Engineer: How does a binder grip a surface where small hydrophobic side chains lie among charged ones? The target is a SiaC family regulatory phosphoprotein domain-containing protein from Bacteroidales, possibly just one domain of it.

Its sequence is: MILSPLSHPLHLLPTEDEPEVLLDKESNIFRFTGKSMPEDPGKVFTPVMDWVSEYVKSPNPSTCIEFKMDYYNSSTARFFVEMLELFEDIHGKDSDIKILWYYHVDDVVIQERGEDLQAVISLPFEFIIYT

The starting minibinder, of 85 residues, is: MKYSIEVNVDGELVSIYVRITDDVVYALIIFEKDDIFKTFRVNEPDIEDIVEFLRGFNLDDEDREDLDEFIEELLEVVEELIEEQ

This is the structural model for those sequences.
Amino acid sequence: MILSPLSHPLHLLPTEDEPEVLLDKESNIFRFTGKSMPEDPGKVFTPVMDWVSEYVKSPNPSTCIEFKMDYYNSSTARFFVEMLELFEDIHGKDSDIKILWYYHVDDVVIQERGEDLQAVISLPFEFIIYT
Amino acid sequence: MKYSIEVNVDGELVSIYVRITDDVVYALIIFEKDDIFKTFRVNEPDIEDIVEFLRGFNLDDEDREDLDEFIEELLEVVEELIEEQ
């Protein structure tokens, strides 16, 4: 994949153990979905972290980050904390940040993972149940 | 205020994230080997449960020193919050 300047979206297609990631400044879409337990976390997360690091230098006035995860492991959790800390640094200054945390009504684990993040990340979370 | 540290416990990476507010101290501890997440939510003046948990880690000398300094910083911050109230 040839990486474009930040003005282009980053779209990582899902695999069996890698999430779908869609980051698009022009459309104002920031979305993580699916299952994340990558064998090589750096392969997946370095491009995402690079994209986010550039985005926060010149963000949209409002950024809504959506998580609709089916499962994720500890390395993904550490990445989510580190990535969301970049957004904390600009929240209420350069951009108004909001986290949408989707979980299936029967998925206590994903609900708990969102609550874990909410505890240590100083961003507003909205929890959204689906069936 | 937010604090974090990574240490190696018996060959396992453990990531510790702490957020201190006026009313509550939150901790999220992530054990990489078995994908274990441990959380604490503790009312302000007494973080002894968190400290006791962290001090129970089996660490080499360098990580022990780093973690001890981290714990001392948390205790100082909590003490200052108590004095301001």

Analyst: The binder lays its sheet across the target's A77, V81, A119 and V120, bordered by R78, R113 and several acids. Residues numbered 71 and up in this discussion are the target's, and the rest are the binder's. All structures and binding effects here are computed, not measured, and may be mistaken.

Engineer: What does D35Y do? In strand 4, D35 touches the target's N73 and hydrogen-bonds to S74.

Analyst: The variant is more likely to bind, by the model, and becomes the working design. Y35 lies against A77, R113 and D116 and hydrogen-bonds to D116. Bridging these helical residues may outweigh the lost bonds.

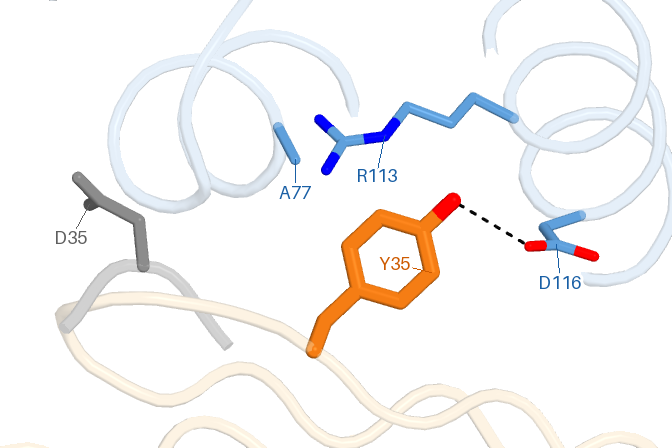
D35Y beside target A77, R113 and D116, with the old side chain overlaid in gray, the new one orange and the target's residues blue. Here and below, any dashes link polar atoms that lie close in one sampled model; the text follows the consensus of the predictions, so the two can differ.

Engineer: And L28F, where strand 3 rests on the target's V120?

Analyst: The model makes binding far less likely, so L28 stays. The ring reaches V81 as well as V120, but binder I30 loses A77. Extra bulk may disturb the neighboring fit.

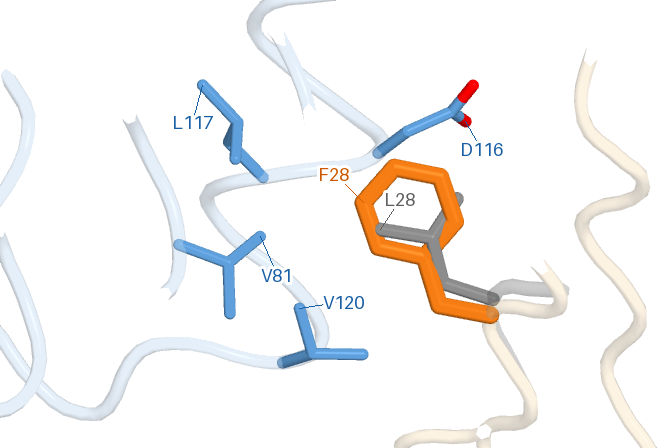
L28F with target V81, D116, L117 and V120.

Engineer: What about L13P, F31Y and D34Q? The backbones of L13 and F31 bond to R78 and S74 respectively, and D34 grazes S74.

Analyst: Together they are far less likely to bind, by the model. P13 and Y31 only brush R78, while Q34 still grazes S74. Losing both backbone bonds could explain it, and proline generally suits strands poorly.

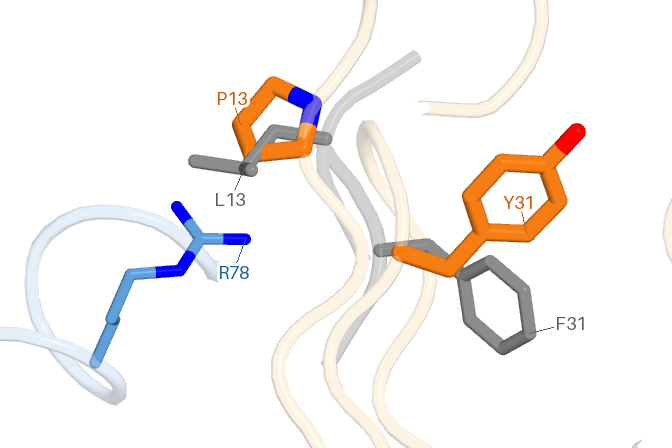
F31Y and L13P near target R78.

Engineer: Take Y26D, L28S, F31Y and K33H. Y26 covers A119, L28 covers V120, and the other two make backbone bonds to S74.

Analyst: Binding is predicted to be far less likely, and no reliable pose emerges. Small polar groups probably cover that hydrophobic patch poorly, though no single replacement can be blamed.

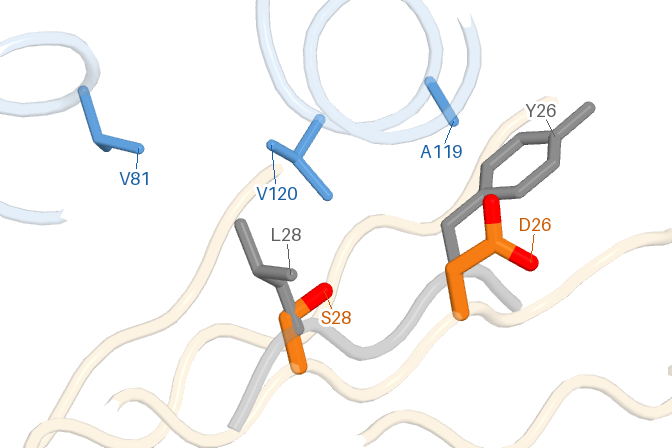
Y26D and L28S, laid onto the earlier pose, with target V81, A119 and V120.

Engineer: How do E6D, D34Q and F37Y fare? E6 sits near the like-charged E82, D34 skims S74, and F37 in strand 4 contacts D116 and A119.

Analyst: This variant is much less likely to bind, by the model. D6 and Q34 hold no steady contact, and Y37 moves to A77 and R113. Hydrogen bonds from binder L13 and Y17 also vanish, suggesting a disturbance across the sheet.

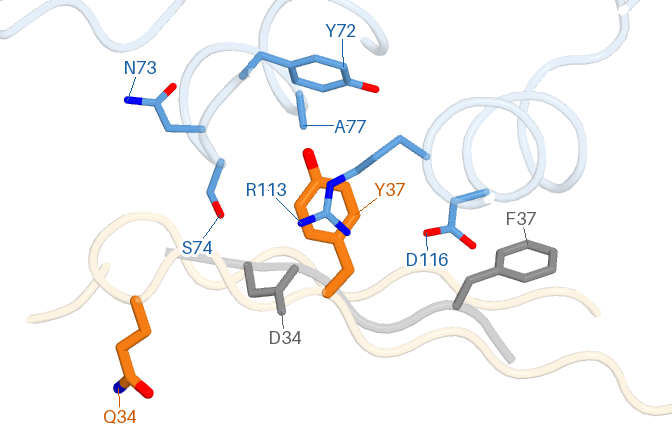
F37Y and D34Q, with the old binder overlaid, near target S74, A77, R113 and D116.

Engineer: Consider L13K, S15A, Y17F and D66A. In strand 2, L13 and S15 hydrogen-bond to R78, while Y17 touches V81 and bonds to E82. D66, in helix 2, has no steady target contact.

Analyst: The model finds this more likely to bind, and all four enter the working design. F17 spreads over R78, V81, E82 and E85, A15 rests on R78, and K13 just brushes it. Binder E6 trades its closeness to E82 for a salt bridge with R78. Broader packing and better charge pairing plausibly share the credit.

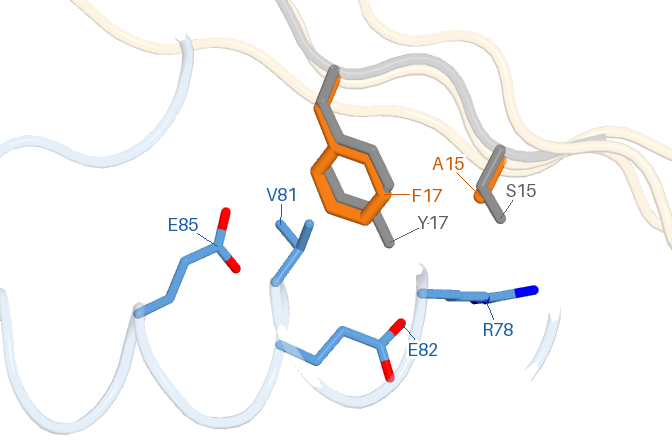
Y17F and S15A against target R78, V81, E82 and E85.

Engineer: What of K33R, in a loop whose backbone bonds to S74?

Analyst: The predicted chance of binding is about unchanged, and K33 stays. R33 keeps that bond, which presumably depends little on the side chain.

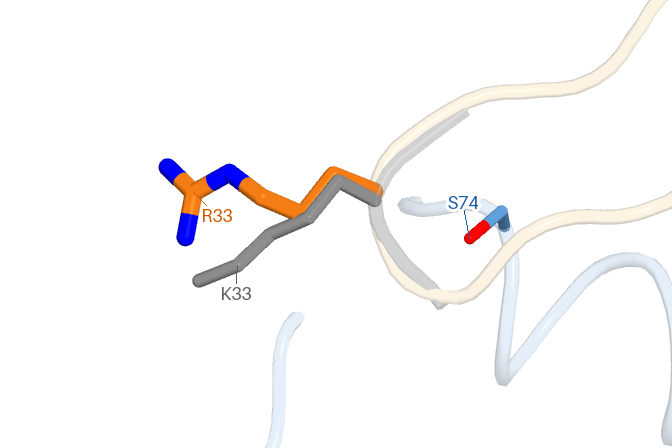
K33R beside target S74.

Engineer: And E6I, at the strand 1 salt bridge to R78?

Analyst: That is less likely to bind, by the model. I6 hardly reaches E82, and binder K13 now sits close to the like-charged R78. The glutamate probably helps balance those positive charges.

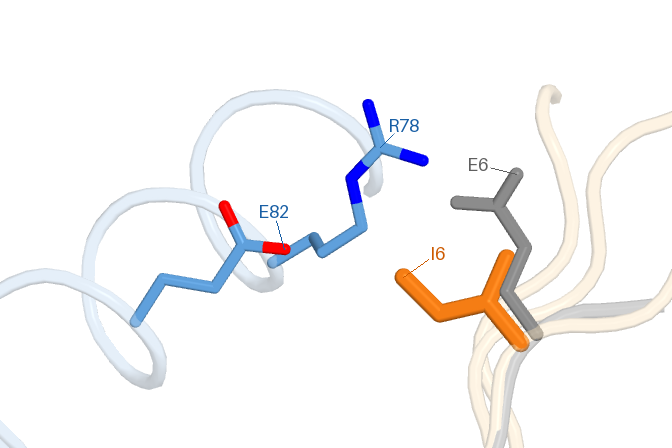
E6I with target R78 and E82.

Engineer: Suppose E6Y, I30K, F31L and D34H come together. E6 pairs with R78, I30 lies on S74 and R78, and the F31 and D34 backbones bond to S74.

Analyst: Modelled binding becomes far less likely, with no trustworthy pose. Removing an acid while adding lysine near R78 may create repulsion, but the four effects cannot be separated.

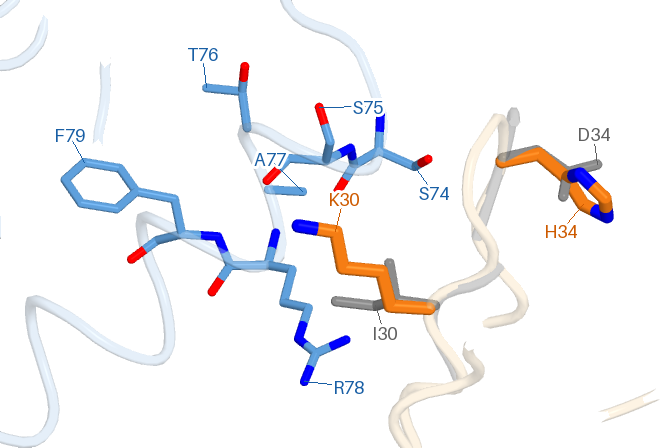
I30K and D34H, laid onto the earlier pose, along target S74 to F79.

Engineer: What about K2F, F17Y and Y35I? K2 forms salt bridges with E85 and E88 and bonds to V120's backbone. F17 covers the area around V81, and Y35 spans A77, R113 and D116.

Analyst: The model rates the variant less likely to bind. F2 touches V81 and E85, Y17 touches V81 and bonds to E82, and I35 retains only R113. Lost salt bridges and narrower packing are both plausible causes.

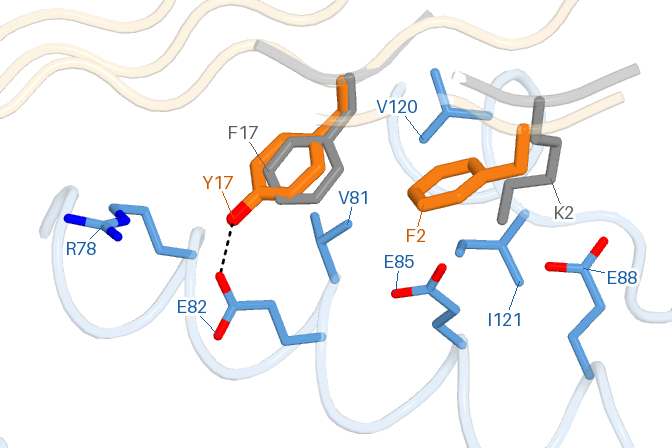
F17Y and K2F with target V81, E82, E85, E88 and V120.

Engineer: And K2R, I30V, F31Y and F37R? K2 holds those acids, I30 meets S74 and R78, F31 bonds to S74, and F37 covers D116 and A119.

Analyst: Binding is far less likely, by the model. R2 forms salt bridges with E88 and D89, and R37 with D116, while V30 and Y31 keep S74. The new charge pairs apparently cannot replace the lost contacts with R78, A119 and V120.

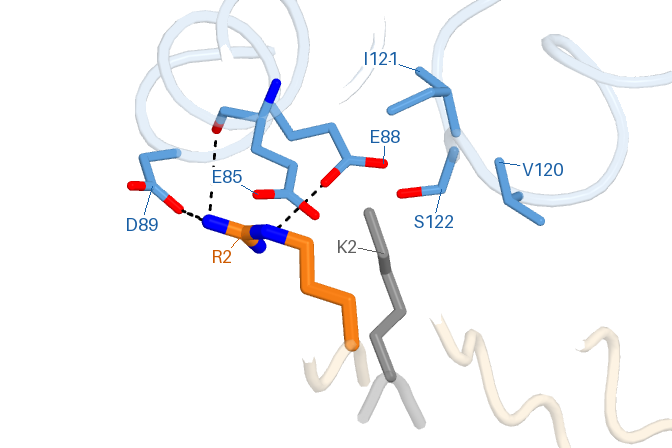
K2R near target E85, E88, D89 and V120.

Engineer: What does Y35N do alone, given the ring's contacts with A77, R113 and D116?

Analyst: It leaves the design far less likely to bind in the model. N35 turns to N73 and hydrogen-bonds to S74, while binder F37 loses D116 and A119. In this setting, strand 4 seems to give up too much packing.

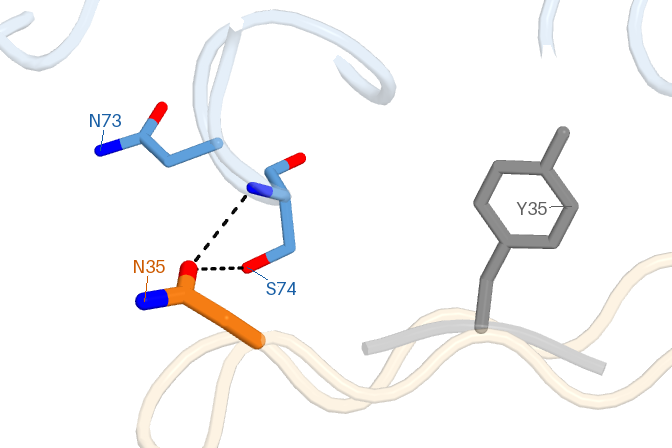
Y35N, with the old binder overlaid, beside target N73 and S74.

Engineer: And F37N, replacing the ring over D116 and A119?

Analyst: The predicted likelihood of binding drops sharply. N37 touches and hydrogen-bonds to D116 but leaves A119, and binder R19 loses a bond to S122. A small amide is probably a poor substitute for a broad nonpolar face.

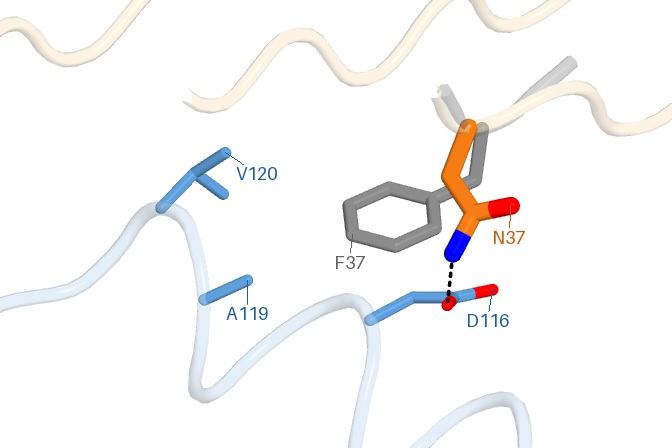
F37N with target D116, A119 and V120.

Engineer: How about E6V, F17D and F37L? These alter the R78 salt bridge, the ring over V81 and the ring over A119.

Analyst: By the model, this is far less likely to bind, and its placement is uncertain. Aspartate near E82 and E85 may be repelled, although the other replacements could also matter.

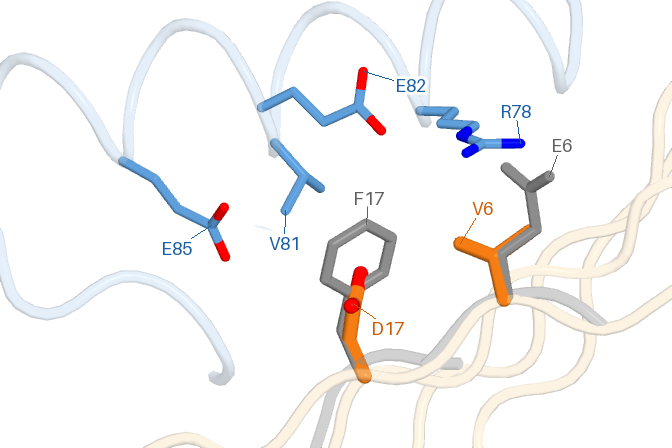
F17D and E6V, laid onto the earlier pose, with target R78, V81, E82 and E85.

Engineer: What follows from I30D, Y35D and F37Y? I30 contacts S74 and R78, and both rings lean on D116.

Analyst: The model again makes binding far less likely and settles on no dependable pose. Trading packing surface for acids, one near D116, is a possible cause.

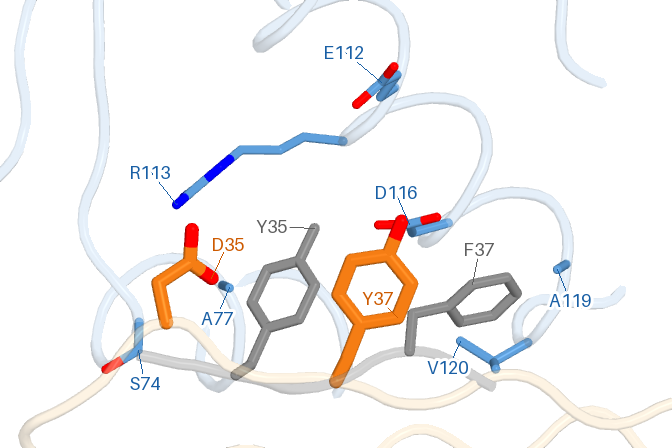
Y35D and F37Y, laid onto the earlier pose, with target A77, R113, D116 and A119.

Engineer: And I30V alone, shortening the side chain on S74 and R78?

Analyst: It is about as likely to bind, by the model, so I30 remains. V30 keeps only S74, suggesting that this position's contact with R78 is dispensable here.

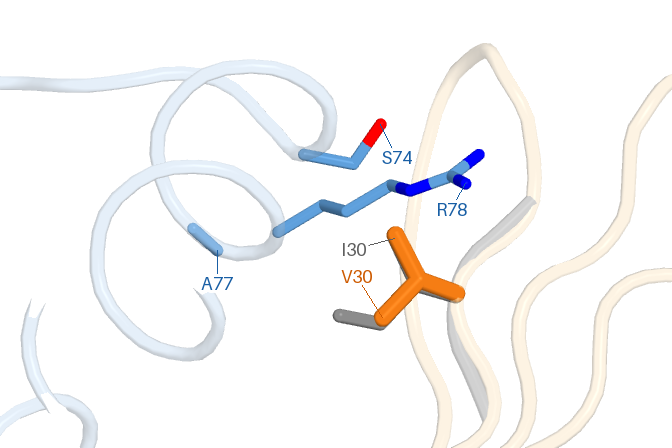
I30V beside target S74, A77 and R78.

Engineer: Consider I30L, Y35N and E44L. I30 touches S74 and R78, Y35 spans A77, R113 and D116, and loop residue E44 has no steady target contact.

Analyst: This variant is more likely to bind, by the model, and becomes the working design. L30 covers S74, A77 and R78, while N35 touches N73 and bonds to Y71 and the backbone of S74. L44 makes no lasting contact, but binder F17 gains V120 and L28 gains D116. Since Y35N alone does badly, its companions seem to change its setting, perhaps through L30's fit. The contacts do not settle how.

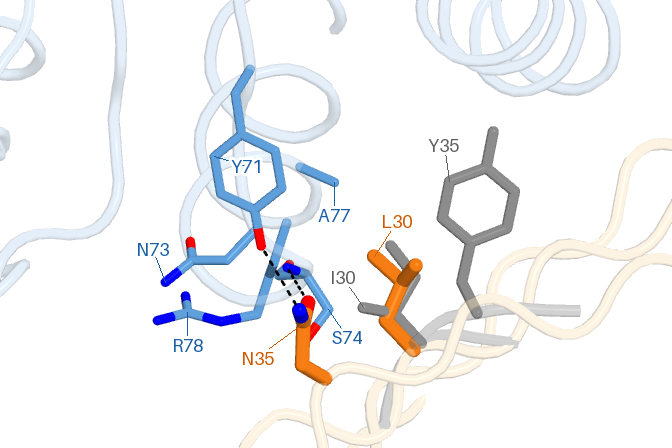
Y35N and I30L, with the old binder overlaid, near target Y71, N73, S74, A77 and R78.

Engineer: What about F17E? That ring now lies on R78, V81, E82 and V120.

Analyst: Binding becomes far less likely in the model. E17 forms a salt bridge with R78, but the pose shifts: binder R19 pairs with E85 and E88, while K2 loses E88 and V120. The ring probably anchors the sheet on the two valines.

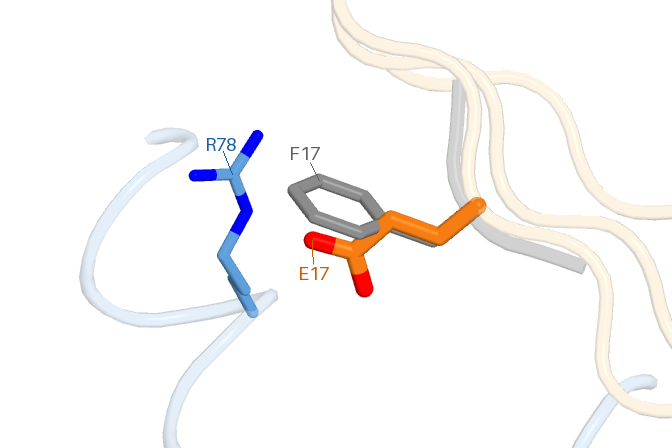
F17E, with the old binder overlaid, beside target R78.

Engineer: Which design comes out best overall?

Analyst: The one carrying L13K, S15A, Y17F, I30L, D35N, E44L and D66A relative to the start. By the model, it is far more likely to bind than the starting design, and its interface is predicted with confidence.

Its sequence is: MKYSIEVNVDGEKVAIFVRITDDVVYALILFEKDNIFKTFRVNLPDIEDIVEFLRGFNLDDEDREALDEFIEELLEVVEELIEEQ

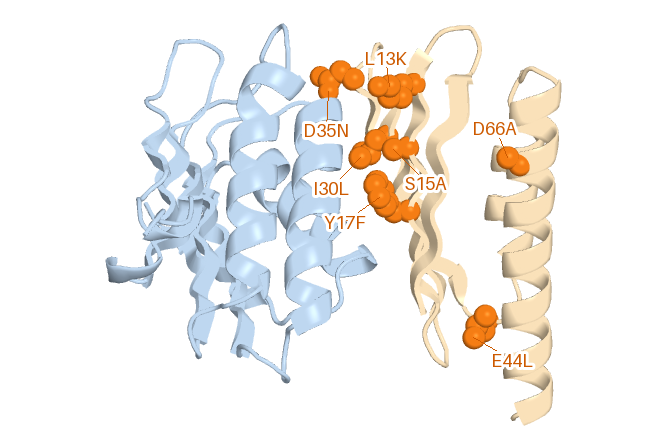
The final complex, with the target pale blue, the binder pale orange and side chains that differ from the start as orange spheres.

Engineer: So what does this target want from a binder?

Analyst: The predictions favor a nonpolar sheet face with matched charges at its edge. That means phenylalanine at 17 over V81 and V120, another at 37, leucine at 28 and an aliphatic side chain at 30. Around them, they favor K2 facing E85 and E88, an acid near R78, and backbone hydrogen bonding to S74. Position 35 depends on context: tyrosine serves alongside I30, and asparagine alongside L30 and L44. They disfavor an acid at 17, a small polar residue at 37 and extra bulk at 28. A new salt bridge or hydrogen bond at 17 or 37 does not make up, in the model, for losing the ring.